The target is the YheC/D like ATP-grasp from Anaerobranca californiensis.

Target sequence: MLLQKKTEGYSIANKTIDKPIEFSAIEEVVGHIKGFSKGYLVQEFIDNKRVGTNFFDIRIYVQKNLWGRWQVTGGISRIAVNKSFITNLVKKVVDFSEPLKGHYCPKLQVDIIDTLETISLQVANILDEKLGPLGELAVDYCIGLNDQPYIIEVNGKPMKTIAKRLQSPTLYNNLYLRPMEYAYYLAKKNNTP

Starting minibinder sequence: METPEEIWEKYKELLEKAYKENDEEKLSAILKELAEAVKDYDDEFADEIISFMASTNFFSFSF

Computed backbone of the complex, before any changes:
């Protein structure tokens, strides 16, 4: 579900509704949402950076290592096909830093990368404390026109095989290695005096 | 094609030996080889290996 603030009111849309529902005041939006008993996610609509005309996201993989500590394993960016009715089609998969090169100087690229990695580790620690034990997550982002990262989604069982589409096998190999390291750590922890 | 059980049995003994020897370089190499062996299957295959390993008692012994 997408809630959009407009200059003259609010609109609500989702993938099962062909036309947005318009409201003139926030109280009407709250009343409409309260009528839903279950299963709705309300998410602020963010106009975002693109590669050309194509939407892209950034996925950061975080996994526990041989010492049972969260670390960033790496990340990808999925550059979508510009046709929404062909869902889940990804035009291109690149390293997560690639889309930043078209938008930012090297210093800002480093700063944004550091921010994405720091937030991803913080998300992992929070969710591990609340829902744990967890061993891996993927955090998906978009970059707003205000140059700020926004979390789109957090996945507890992220697809690893998509990383095969990168030129380098390093991330793909590490995505399988880190869970093996963590499994060994668990075996050692559970069976040592 | 090997089953998760067959792959695990091959690597379990190697990991037990590396653990007993306290050899961190050998351990890392074995874990890398295991990850290489499972990455060409699917994620459910890898999850089964992870489950086997996490439940393994590395303190078992023979005379």

All structures and binding outcomes here are computed rather than measured.

## Round 1

Problem: What happens when the starting binder takes L31F and K39E in helix 2 and A54Y in helix 3?

Solution: Predicted binding is greatly reduced, with no reliable pose. Originally, L31 rests against target M180, E181 and Y184, K39 hydrogen-bonds to target Y172 and N173, and A54 meets target A183. Bulkier rings or the reversed charge could be responsible, and none of the mutations is kept.

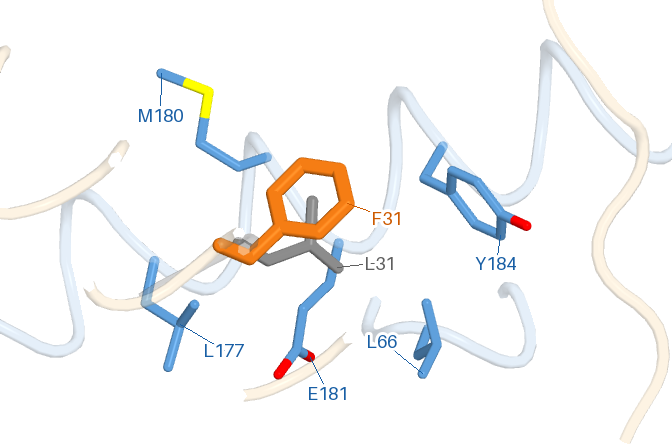
L31F is shown with the old side chain gray, the new one orange and target residues, including M180 and Y184, blue. In every panel, a dashed line is a polar contact in that particular model; the text counts only contacts that most of the models share.

## Round 2

Problem: How does the binder respond to D43R in helix 3?

Solution: It is predicted to bind far worse, so D43 stays. Aspartate hydrogen-bonds to target Y176, and the longer, positive arginine cannot accept such a bond. That may explain the loss, though the variant has no dependable pose.

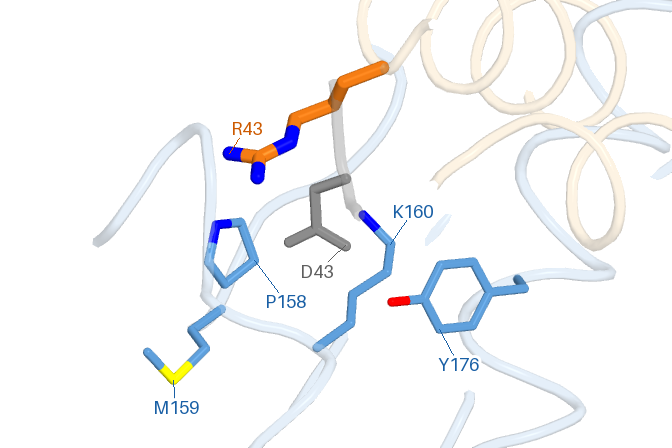
D43R appears beside target K160 and Y176.

## Round 3

Problem: What does M53E do in the binder's helix 3?

Solution: It is computed to be unfavorable and is dropped. Methionine lies against target M180, A183 and Y184, a hydrophobic patch probably ill suited to a charge. The binder shifts, and glutamate instead touches target L186 and A187 and hydrogen-bonds to N190. Binder L31 loses target Y184.

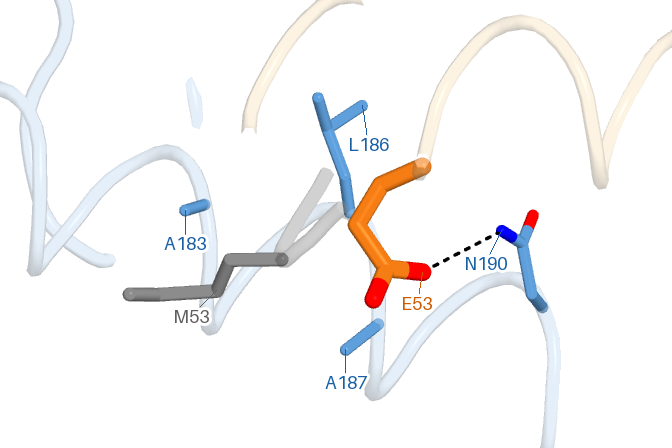
M53E is drawn with target A183, L186, A187 and N190.

## Round 4

Problem: What comes of combining L31F and K32Q in helix 2 with F58L in the binder's tail loop?

Solution: This is expected to be a much weaker binder, so the starting sequence remains the working design. Before mutation, L31 and F58 both contact target Y184, while K32 only grazes target L177. No trustworthy pose emerges. Recurring from round 1, L31F is a suspect, but it is not isolated.

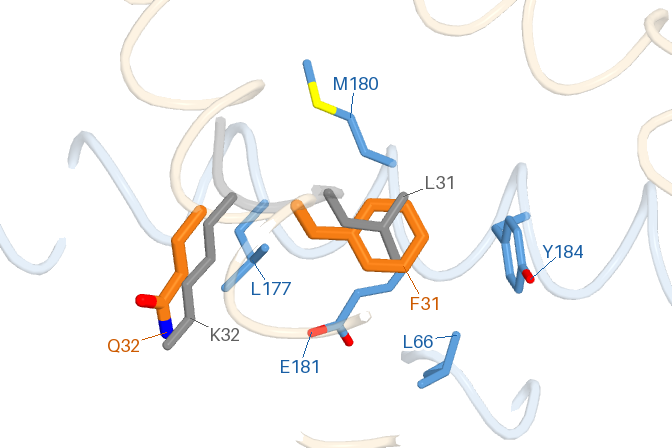
L31F and K32Q are shown near target L177, M180 and Y184.

## Round 5

Problem: What is the effect of shortening a side chain in helix 3 with I50A?

Solution: Predicted binding is improved, and I50A enters the working design. Isoleucine presses against target P179, M180 and A183, which alanine only brushes. Elsewhere, binder D47 approaches the similarly charged target E136, and binder F59 loses target N191. These contacts do not explain the gain, though isoleucine may have crowded the target helix.

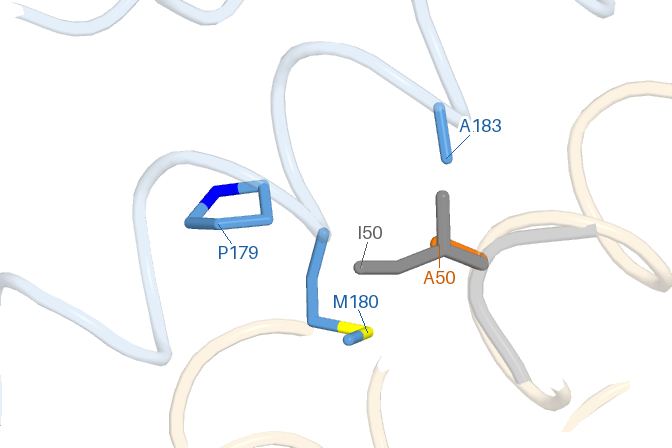
I50A faces target P179, M180 and A183.

## Round 6

Problem: How does the working design fare with D43P?

Solution: The mutation is predicted to be severely damaging and is discarded. Here D43 hydrogen-bonds to both target Y176 and the backbone of target K160. Proline's side chain can make neither bond and may distort helix 3, although no credible pose is available to check this.

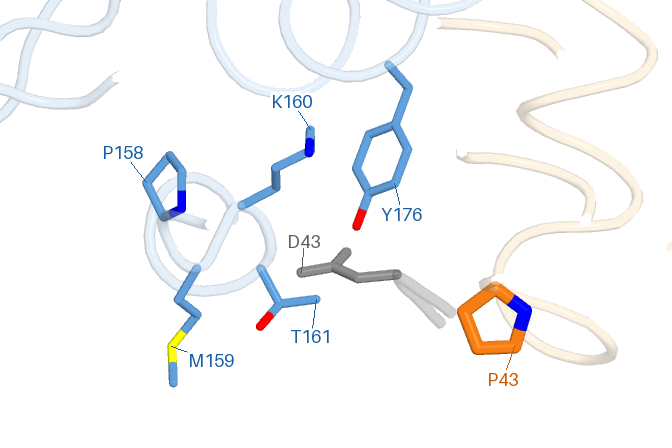
D43P is pictured with target K160, T161 and Y176.

## Round 7

Problem: What follows from L27F and K39V in helix 2, together with F59Y in the tail?

Solution: The trio is computed to be highly unfavorable and is set aside. F27 still touches target Y184. V39 trades hydrogen bonds with target Y172 and N173 for a backbone bond to K164, and Y59 moves from target Y184 and A187 toward the chain's end. Binder L31 and L34 both lose target M180, suggesting a loosened hydrophobic core.

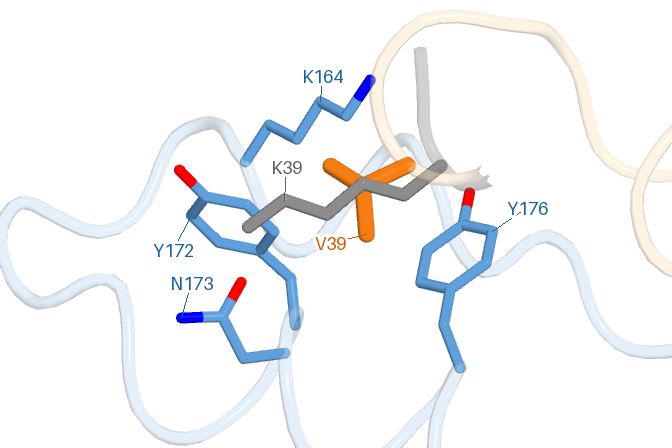
K39V is shown among target K164, Y172, N173 and Y176.

## Round 8

Problem: What if F59A removes a ring from the binder's tail?

Solution: Predicted binding is essentially unchanged, and the working design keeps F59. Phenylalanine lies along target Y184, A187 and K188, whereas alanine just reaches N191. The ring's contacts therefore seem to contribute little.

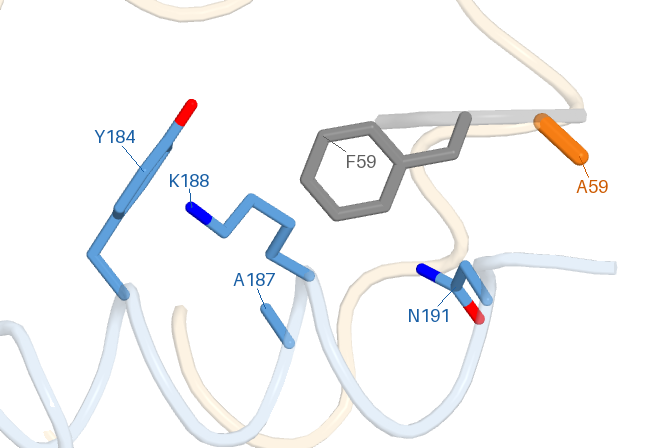
F59A appears with target Y184, A187, K188 and N191.

## Round 9

Problem: What does the binder mutation L27F do alone?

Solution: The variant is predicted to bind much worse, so leucine stays. Either side chain contacts target Y184, but with phenylalanine, binder L31 loses target M180 and Y184. The larger ring probably props helix 2 away from the target, which could also account for round 7.

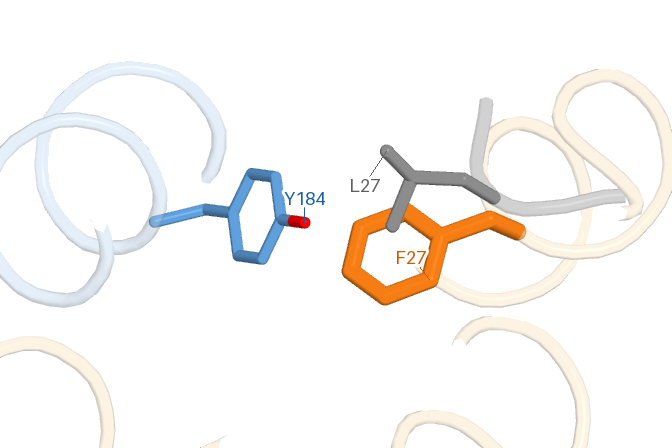
L27F sits beside target Y184.

## Round 10

Problem: How does A35I in helix 2 affect the binder?

Solution: Predicted binding is sharply reduced, and the mutation is not kept. Alanine nestles against target Y176 and L177, where a bulky, branched isoleucine may not fit. Without a reliable pose, this remains an inference.

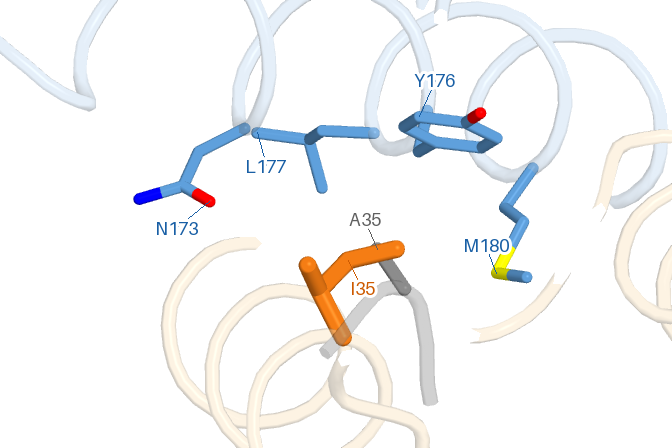
A35I is drawn with target N173, Y176, L177 and M180.

## Round 11

Problem: What happens with the tail mutation F58L by itself?

Solution: It is predicted to be tolerated, without a clear gain, so F58 remains. Leucine keeps the contact with target Y184 but not A187, and binder A54 loses target A183. A smaller hydrophobic residue seems sufficient, which points toward the helix 2 mutations as the trouble in round 4.

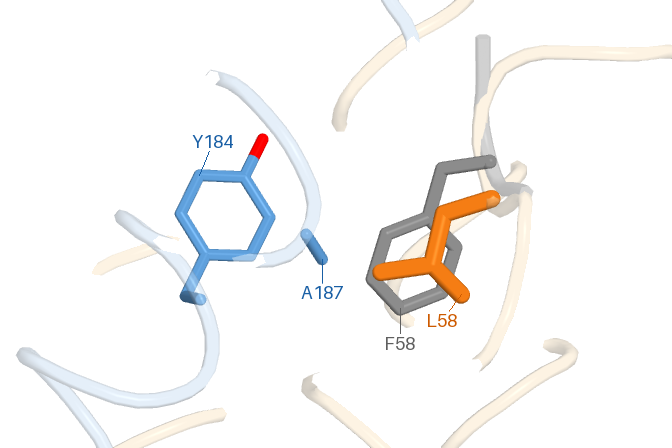
F58L is shown against target Y184 and A187.

## Round 12

Problem: What does F63V change at the binder's C-terminus?

Solution: Predicted binding is about unchanged, and the working design stays as it is. Neither residue touches the target consistently, so this position probably lies outside the interface.

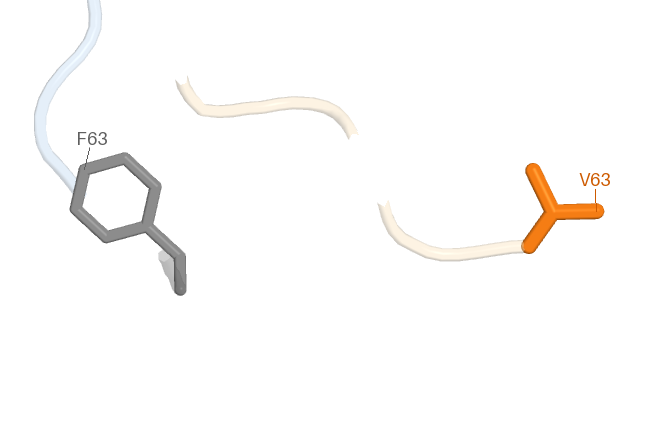
F63V is shown with no target residue near enough to draw.

## Round 13

Problem: How do K32L, L34V and K39L act together in helix 2?

Solution: They are predicted to be very damaging and are dropped. L32 and V34 preserve contacts with target L177 and M180, respectively. L39 still leans on target Y172 and Y176 but loses the hydrogen bonds to Y172 and N173. Those bonds may matter, though the other two mutations could share the blame.

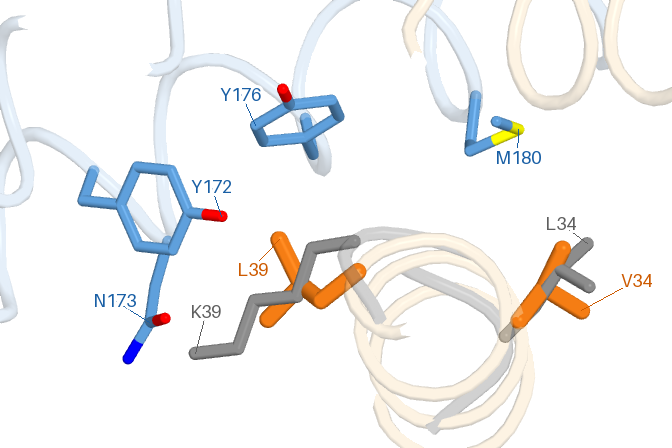
K39L and L34V appear with target Y172, N173, Y176 and M180.

## Round 14

Problem: What results from A35S and K39Q in helix 2, plus I49V in helix 3?

Solution: This is expected to be a stronger binder, and it becomes the working design. S35 stays against target Y176 and L177, and V49 against M180. Q39 loses the backbone bond to target Y172 but keeps the hydrogen bond to N173. Binder V38 and A50 gain contact with target M180, suggesting a closer fit that cannot be credited to any one mutation.

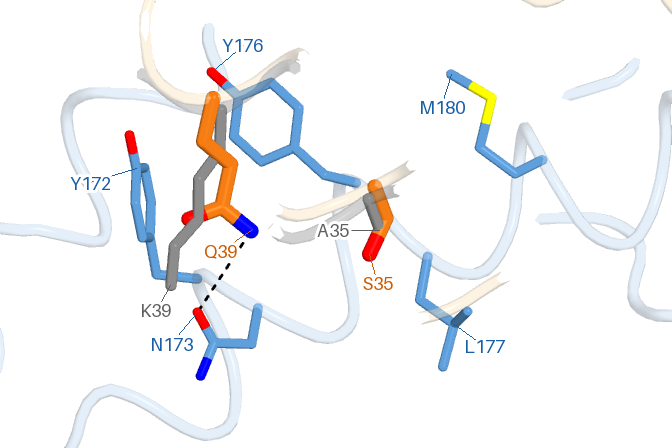
K39Q and A35S are pictured with target Y172, N173, Y176 and L177.

## Round 15

Problem: What about Y11F, S35G and M53V, one in each binder helix?

Solution: The set is computed to be strongly unfavorable and is not adopted. G35 only skims the target, V53 loses target A183 and Y184, and the binder shifts, bringing F11 onto target M180. Binder L31 loses target Y184, and binder D43 its hydrogen bond to target K160. Glycine and valine may destabilize their helices or leave gaps, but their effects are not separated.

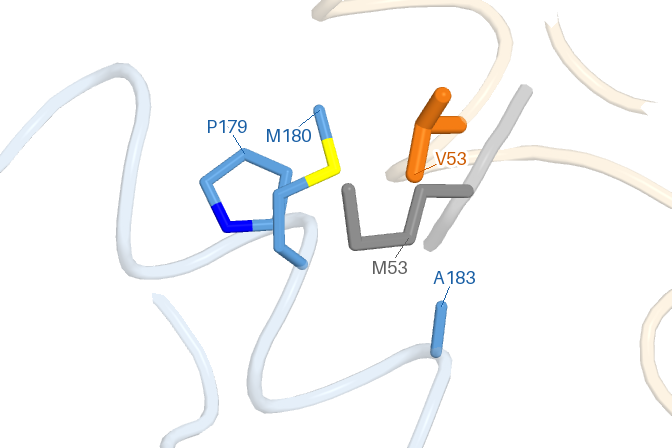
M53V is shown near target P179, M180 and A183.

## What the target wants

The best design carries A35S, K39Q, I49V and I50A, and is predicted to bind far better than the start, with a confidently modelled interface.

Final sequence: METPEEIWEKYKELLEKAYKENDEEKLSAILKELSEAVQDYDDEFADEVASFMASTNFFSFSF

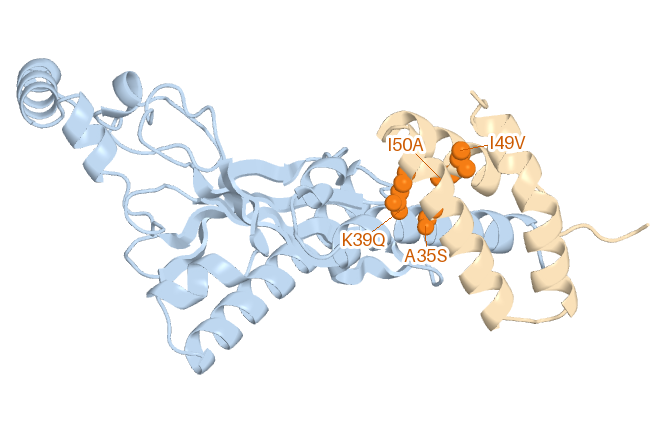
The final complex has the target in pale blue, the binder in pale orange and the mutated side chains as orange spheres.

The predictions favor a snug hydrophobic face around target M180 and Y184, built from binder L27, L31, L34, V38, V49 and M53. Small side chains appear to suit binder positions 35 (serine or alanine) and 50 (alanine). At the polar edge, the favored designs keep D43 for target K160 and Y176, and glutamine or lysine at 39 for target N173. Binder D47 forms a salt bridge with target K157, though its importance is untested.

The tail looks more forgiving, accepting smaller residues at 58, 59 and 63 individually. The predictions argue against a ring at 27, bulk at 35, arginine or proline at 43 and glutamate at 53. Phenylalanine at 31, glycine at 35, nonpolar residues at 39 and valine at 53 also look risky, but are seen only alongside other mutations.